# A nanobody against a DUF2442 domain protein

The target is a DUF2442 domain-containing protein from Clostridiales Family XVII. Incertae Sedis, possibly just one domain of it.

Target sequence: MPKATAIRFEEDRVVFALTNGGELAFPLTDFPRLRNATPEQRAQGKLVWGGTAARWDEIDEDISIQQLLTGED

The starting binder is a 124-residue nanobody (VHH): QVQLQQSGGGLVQAGGSLRLSCAASGRTSSIVLVGWFRQAPGKEREFVGGIILILNDPTYADSVRGRFTISRDDAKATVYLQMNSLKPEDTAVYYCATLVPRSGTRRRSVRTIWGQGTQVTVSS

In silico complex, binder last:
Amino acid sequence: MPKATAIRFEEDRVVFALTNGGELAFPLTDFPRLRNATPEQRAQGKLVWGGTAARWDEIDEDISIQQLLTGED
Amino acid sequence: QVQLQQSGGGLVQAGGSLRLSCAASGRTSSIVLVGWFRQAPGKEREFVGGIILILNDPTYADSVRGRFTISRDDAKATVYLQMNSLKPEDTAVYYCATLVPRSGTRRRSVRTIWGQGTQVTVSS
């Protein structure tokens, strides 16, 4: 399963670069804590769980890359 | 509501083996990813390895690759960490964990549920 290698932000989306060369992009409206965060807070995101999750400590946000890849939730 | 109950652990000589267990209860159908972490005294908690259950796809930290193996028993809703060729540097409290959706209506954000931790001590 591909894992995240980088996190970046676009105007209204969070984007995860993946080990397979692809990307996952989701609207910030899916993540209210990120939507409401400052650019500085957003920049603090780090990859955790060996690249299967991302964490922003200051805003207490976690995103599962695995869950985003498998859909259904 | 998901709970993780750990078992296994203890004291073992260097070069030895132990198997840790992480048994899930509650809404176990929502568990899709299980991770193992460890925290040595005075150090930050570190990722050891994890498994994506639907894919049966394990990942390991470099420090344990080739020595530790994650497996599962779906009938018991249990994930195992088999630790072989143990070194004194592996001494730590080991935690299993999973990611669950945050409460409320359907949300993409998750939070971590931790097991209670178990001590592994590897002596020379």

Numbering runs sequentially along each chain, without an antibody scheme. The structures and the binding outcomes drawn from them are all computed, not measured.

At the start, binder L33 (CDR1), F37 and F47 (framework), and A97 and L99 (CDR3) gather around target W49. In CDR2, I52 meets target M1 and Q66, and T59 meets target K3. In CDR3, V110 pairs backbones with the target strand at D62, R102 forms salt bridges with target D60 and E61, and R108 forms one with target D30. Each round alters the incumbent, the best design so far.

## Target W49 and the CDR3 loop

Round 1 makes L33Y in CDR1 and A97P in CDR3, where both old side chains rest against target W49. The variant is predicted to bind far worse and is dropped. No reliable complex emerges. Tyrosine may crowd the tryptophan, or proline may distort the base of CDR3; the pair cannot be separated.

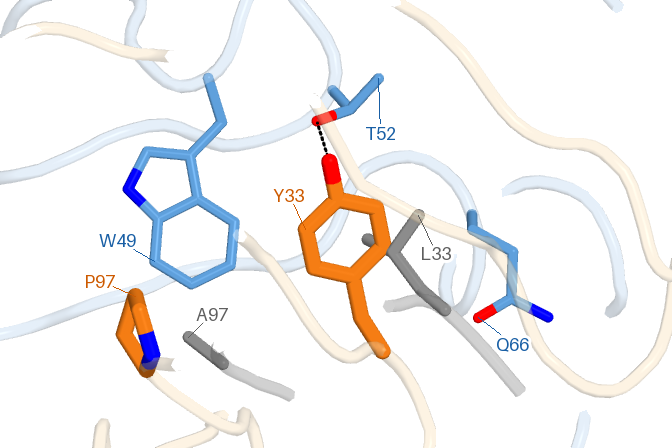
L33Y and A97P near target W49, T52 and Q66, with old side chains gray, new ones orange and target residues blue. The close-ups each come from a single predicted structure, whose polar contacts are dashed; the text goes by what most predictions agree on, which may be fewer bonds.

Round 2 tries R107F in CDR3, where the arginine only grazes target Q67 and D73. Computed binding goes up, and this becomes the incumbent. F107 lies against target D30 and P32, so the ring probably offers firmer contact in this pose than the flexible arginine does.

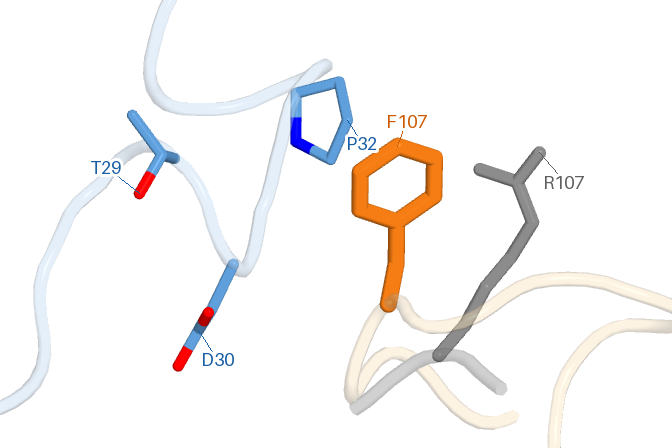
R107F with target T29, D30 and P32.

Round 3 brings R108G. This CDR3 arginine lies across target F26, D30, F31 and L68, holding D30 by both a salt bridge and a backbone hydrogen bond. Predicted affinity increases, and the change is kept. G108 makes a backbone hydrogen bond with target S64, while binder R106 moves onto D30 and F107 onto target Q67. Binder L99 leaves S64, and R102 nears the like-charged target R55. Glycine seems to let the loop settle closer along the target strand, outweighing the lost side chain.

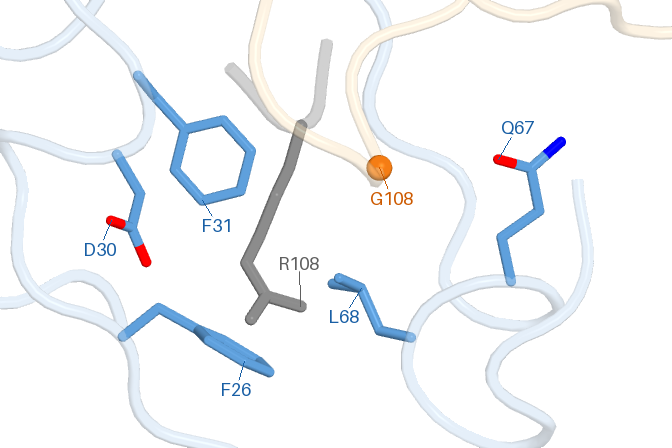
R108G with target F26, D30, F31, Q67 and L68.

Round 4 combines G108F and V110I in CDR3. These residues pair backbones with target S64 and D62 respectively, and the valine side chain touches both. Computed binding drops sharply, so the incumbent stays. The model cannot place the binder with any certainty. Extra bulk at either position could disrupt the close strand pairing.

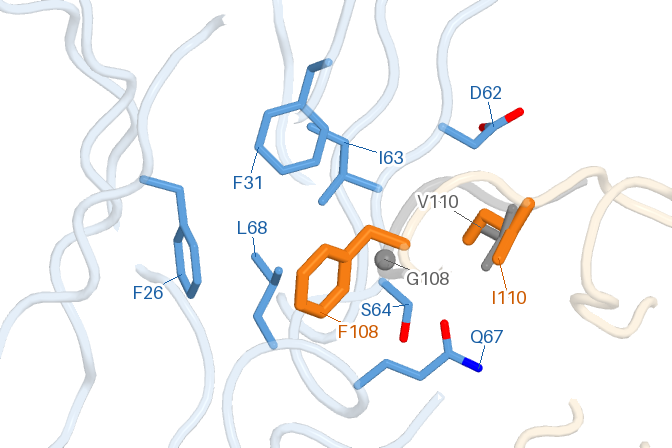
G108F and V110I with target F26, F31, D62, I63, S64, Q67 and L68.

## CDR2 and the flanks of CDR3

Round 5 makes I54R and L55V in CDR2 and S103P in CDR3. I54 skims target E72, L55 touches target M1, and S103 has no lasting contact. The set is predicted to boost binding and is carried forward. R54 forms a salt bridge with E72, V55 still meets M1, P103 stays clear of the target, and binder T59 gains a hydrogen bond to target K3. A positive charge plausibly suits the target's acidic tail, though none of the changes is tested alone.

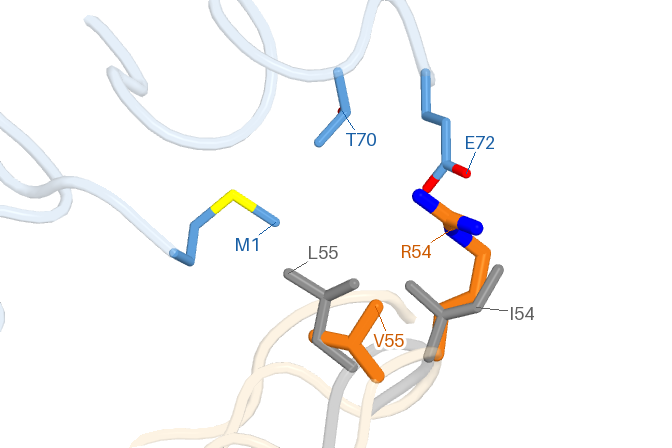
I54R and L55V with target M1, T70 and E72.

Round 6 tries the reversal F107R, with the ring now lying along target Q67, L68, G71, E72 and D73. Predicted affinity is essentially unchanged, and the incumbent keeps F107. The arginine makes only light contacts, with target F26, F31, Q67, L68, G71 and D73. The ring's advantage in round 2 apparently depends on its surroundings, which have since shifted.

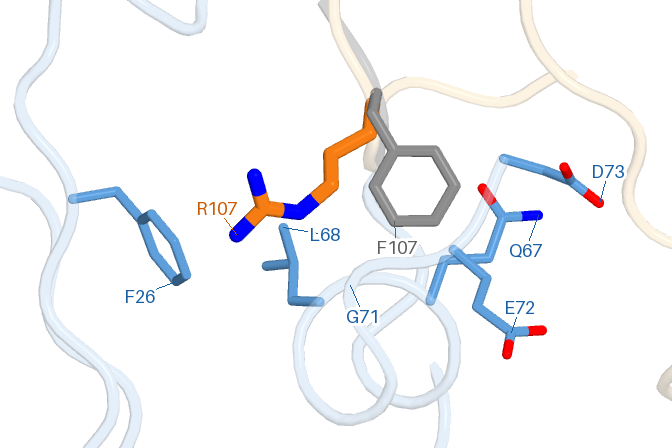
F107R with target F26, Q67, L68, G71, E72 and D73.

Round 7 makes T112L in CDR3, where threonine just reaches target W49. This is predicted to diminish binding greatly and is discarded. Leucine makes fuller contact with W49 and target D62, so the contacts alone do not explain the loss. Its longer, nonpolar side chain may crowd the site or shield the aspartate from water.

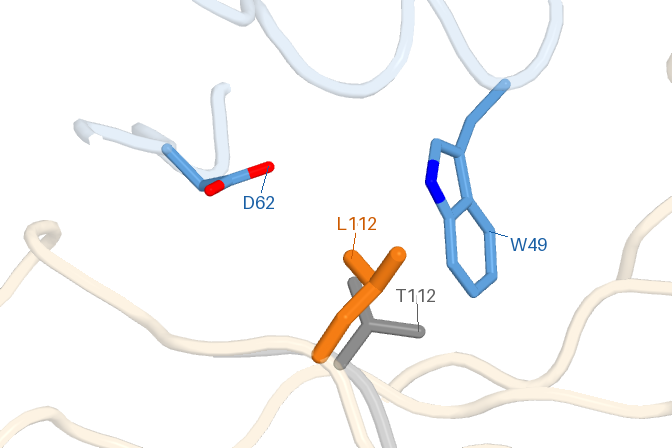
T112L with target W49 and D62.

Round 8 pairs L99M and R106V in CDR3. L99 sits against target W49, and R106 forms a salt bridge with target D30. Computed binding goes down, and neither is kept. M99 retains W49 and adds target A53, while V106 only brushes D30. The missing salt bridge is a likely cost, although methionine may contribute.

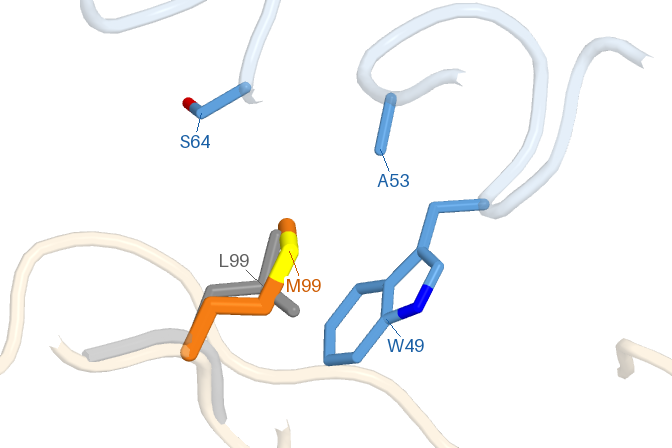
L99M with target W49, A53 and S64.

Round 9 introduces I52Y in CDR2 and T112P in CDR3. I52 contacts target M1 and Q66, while T112 grazes target W49. The design is predicted to bind better and takes over as incumbent. Y52 keeps the old contacts, extends to target Q67 and T70, and hydrogen-bonds to T70. P112 lightly touches target R55 and D62. Binder R54 and D57 lose their salt bridges to target E72 and K3, and F107 leaves target D73. Tyrosine's reach along the helix could explain the gain, but proline may also help by stiffening CDR3.

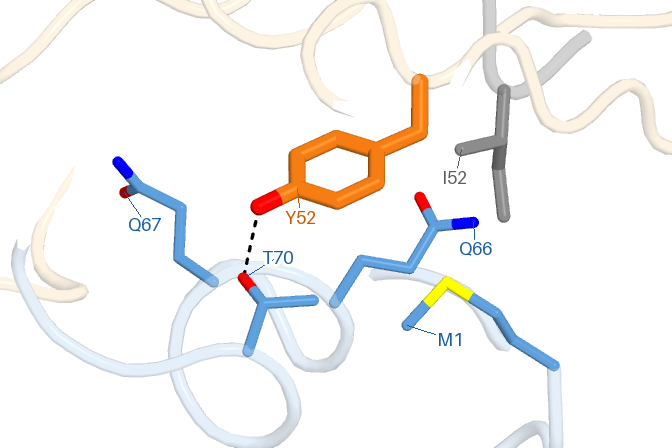
I52Y with target M1, Q66, Q67 and T70.

## The pocket around target W49

Round 10 makes V34S in CDR1 with L99E and R106T in CDR3. V34 is at the edge of target W49 and L99 rests on it; R106 covers target F26, D30 and F31, with a salt bridge to D30. Predicted affinity decreases steeply, and the incumbent holds. S34 remains peripheral. E99 hydrogen-bonds to W49 but sits near the negative target D62, T106 disengages, and binder D57 loses its hydrogen bond to target M1. Repulsion and the lost salt bridge probably both count.

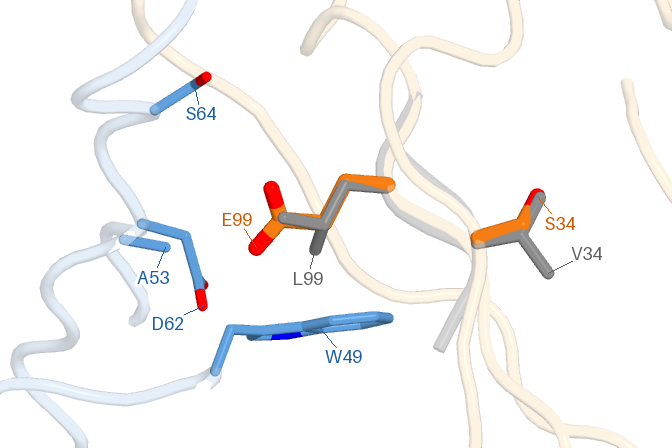
L99E and V34S with target W49, A53, D62 and S64.

Round 11 tries A97M, at the CDR3 alanine lying against target W49. The variant is predicted to bind much worse and is set aside. It yields no trustworthy docked structure. With round 1, this suggests that alanine leaves room for the tryptophan without straining the backbone.

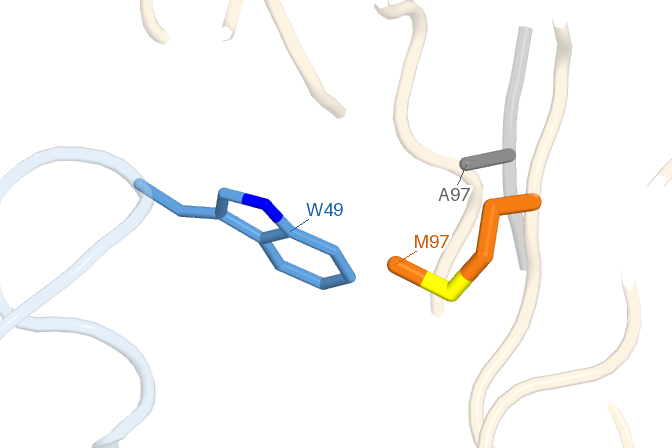
A97M with target W49.

Round 12 makes G35D in CDR1, where glycine lightly touches target W49. Computed binding falls a long way, so G35 stays. The binder's placement becomes uncertain. Aspartate probably puts both bulk and a poorly solvated charge into space that the tryptophan needs.

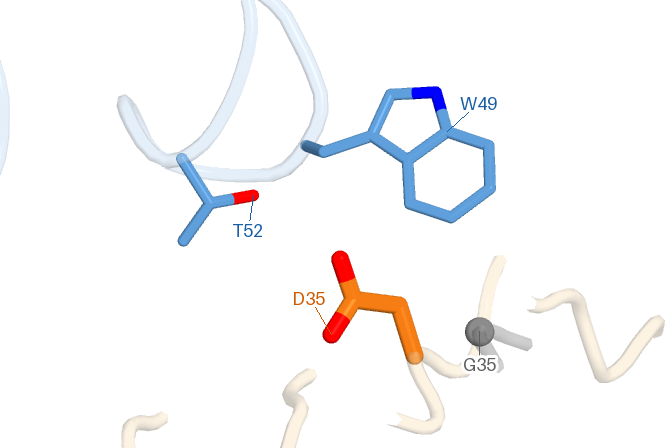
G35D with target W49 and T52.

## The target's N-terminus, helices and acidic strand

Round 13 tries D57E in CDR2. The aspartate touches target M1 and hydrogen-bonds to its backbone. The change is predicted to diminish binding and is not kept. E57 makes the same contacts, which leaves the loss unexplained; the longer side chain may simply be harder to hold in place.

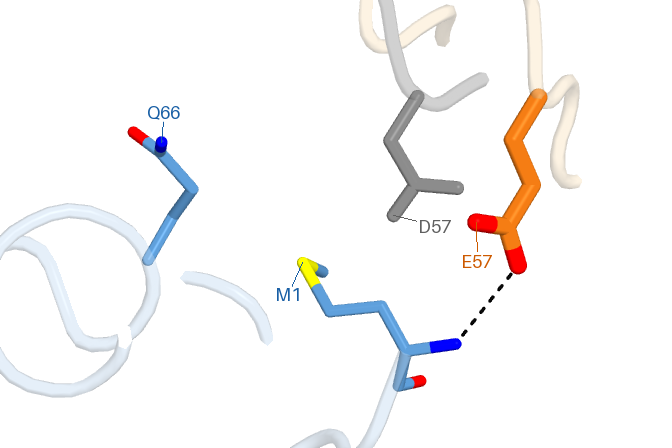
D57E with target M1 and Q66.

Round 14 combines R102G and R106K in CDR3. R102 forms salt bridges with target D60 and E61 and bonds to the D60 backbone, but lies close to the positive target R33 and R55. R106 covers target F26, D30 and F31, pairing with the D30 charge. Computed binding stays about level, and the incumbent remains. G102 has no persistent contact, while K106 preserves the salt bridge and adds target L68. Binder P103 reaches R33 and F107 gains a backbone hydrogen bond to target Q67, but S109 loses its bond to E61. R102's attractions may be largely offset by its repulsions, or the new contacts may compensate.

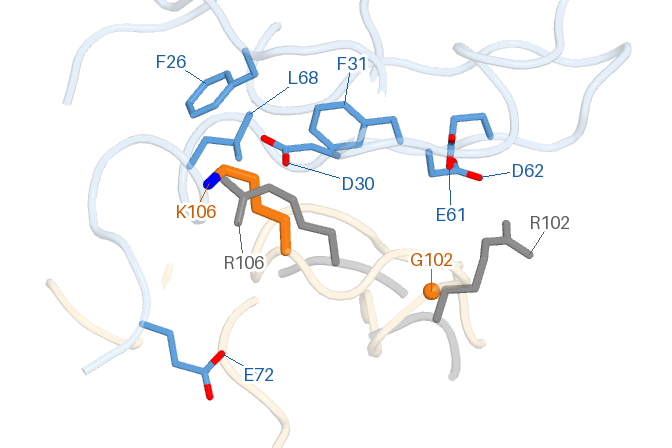
R106K and R102G with target F26, D30, F31, E61, D62, L68 and E72.

Round 15 makes Y52F in CDR2 with R102E and S109Y in CDR3. Y52 hydrogen-bonds to target T70, R102 pairs with target D60 and E61, and S109 hydrogen-bonds to E61. Predicted affinity decreases heavily, and all are rejected. F52 loses the T70 bond and contact with target Q67. E102 switches to a salt bridge with target R33, and Y109 lies against target F31 and E61 without the hydrogen bond. Lost polar contacts and a negative charge near the acidic strand are plausible causes, with their shares unresolved.

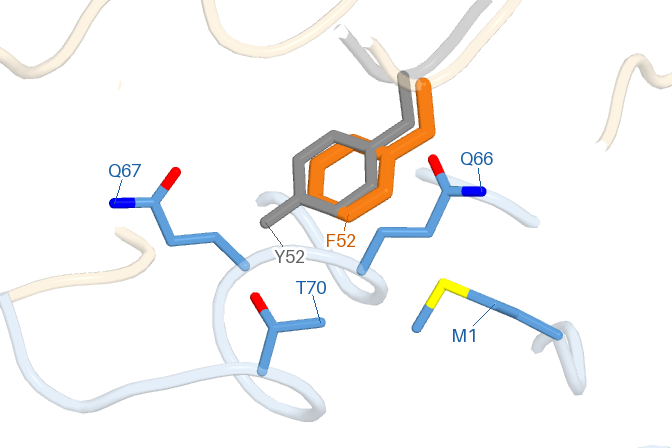
Y52F with target M1, Q66, Q67 and T70.

Round 16 tries L99V and F107N in CDR3. L99 contacts target W49, and F107 lies along target Q67, G71 and E72. The pair is predicted to bind far worse and is dropped. V99 still meets W49, but N107 only skims target L68. Binder R102 loses its salt bridge to target D60, and V110 leaves target I63. Shortening both side chains may loosen the whole loop.

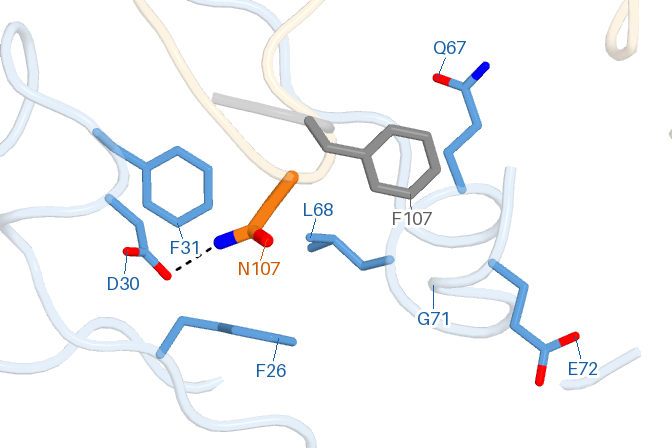
F107N with target F26, D30, F31, Q67, L68, G71 and E72.

Round 17 brings Y52W and D57G in CDR2, where the old residues hydrogen-bond to target T70 and M1 respectively. Computed binding goes down, leaving the incumbent in place. W52 keeps target M1 and Q66 and adds target T52, but gives up Q67 and T70. G57 loses touch with the target, and binder T59 and V110 leave target K3 and I63. The larger ring apparently cannot make up for the missing hydrogen bonds.

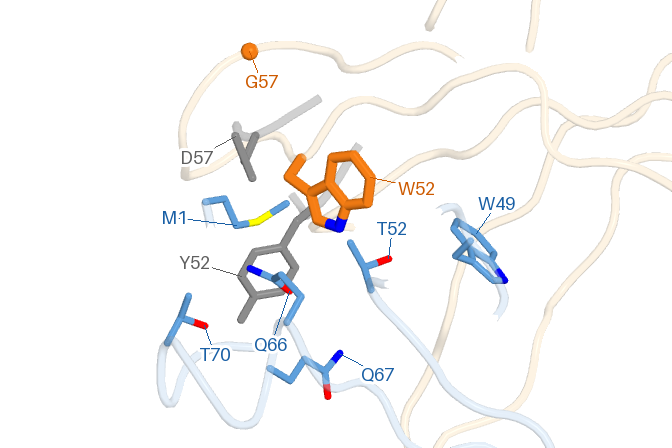
Y52W and D57G with target M1, W49, T52, Q66, Q67 and T70.

## CDR1 beside target W49

Round 18 makes L33T and V34T in CDR1. L33 rests against target W49, and V34 just reaches it. Predicted affinity increases, and the pair is adopted. The threonines keep those same contacts, so the gain has no clear source. A smaller residue at 33 may ease the fit, or the hydroxyls may support the loop's shape.

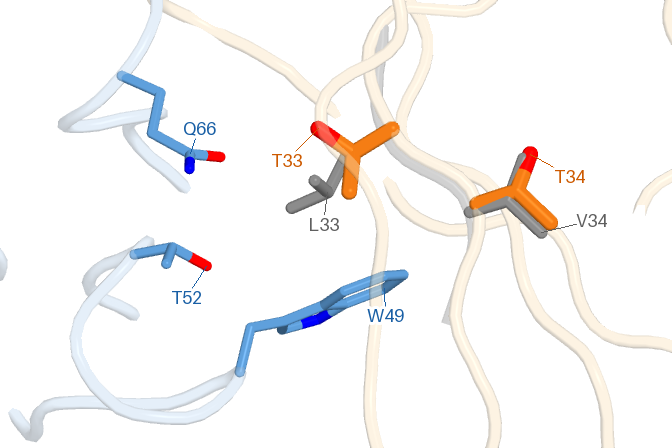
L33T and V34T with target W49, T52 and Q66.

## The resulting interface

The round 18 design is the best overall and is predicted to bind far better than the start, with a confidently modelled interface. It carries L33T, V34T, I52Y, I54R, L55V, S103P, R107F, R108G and T112P.

Final sequence: QVQLQQSGGGLVQAGGSLRLSCAASGRTSSIVTTGWFRQAPGKEREFVGGIYLRVNDPTYADSVRGRFTISRDDAKATVYLQMNSLKPEDTAVYYCATLVPRPGTRFGSVRPIWGQGTQVTVSS

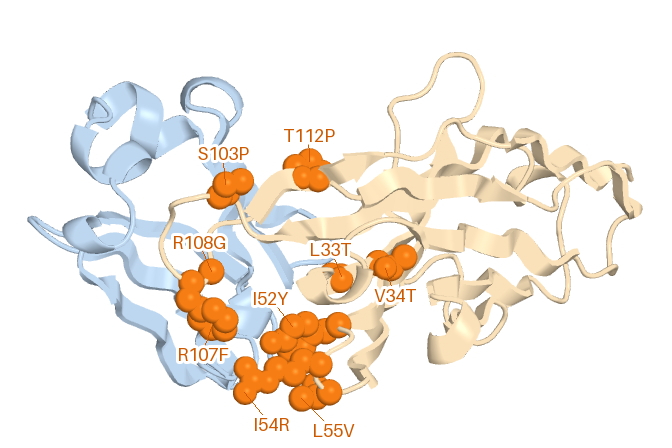
The whole final complex, with the target pale blue, the binder pale orange and side chains that differ from the start as orange spheres.

## What the target wants

The predictions favor an uncrowded, uncharged pocket for target W49, lined by binder T33, F37, F47, A97 and L99, with G35 alongside. G35 and A97 should stay small: replacing either alone is predicted to diminish binding greatly, as is leucine at nearby 112. Leucine remains the choice at 99, though its alternatives appear only in combinations.

Along the target strand from D62 to S64, the predictions favor backbone pairing through binder G108 and V110, with compact S109 bonding to target E61. Designs adding bulk to this stretch fare poorly. Binder 106 appears to need a positive charge, arginine or lysine, for target D30. Position 107 accommodates a large side chain, phenylalanine or arginine, near target Q67. R102 seems dispensable despite its salt bridges, at least alongside K106.

In CDR2, the favored design has tyrosine at 52 to cover the target helix and bond to T70, aspartate rather than glutamate at 57 for target M1, and arginine at 54 facing the acidic tail, where it ends up paired with target D73. The predictions argue against crowding W49, placing negative charges near the target's acidic strand, or giving up well-placed hydrogen bonds for a bigger side chain.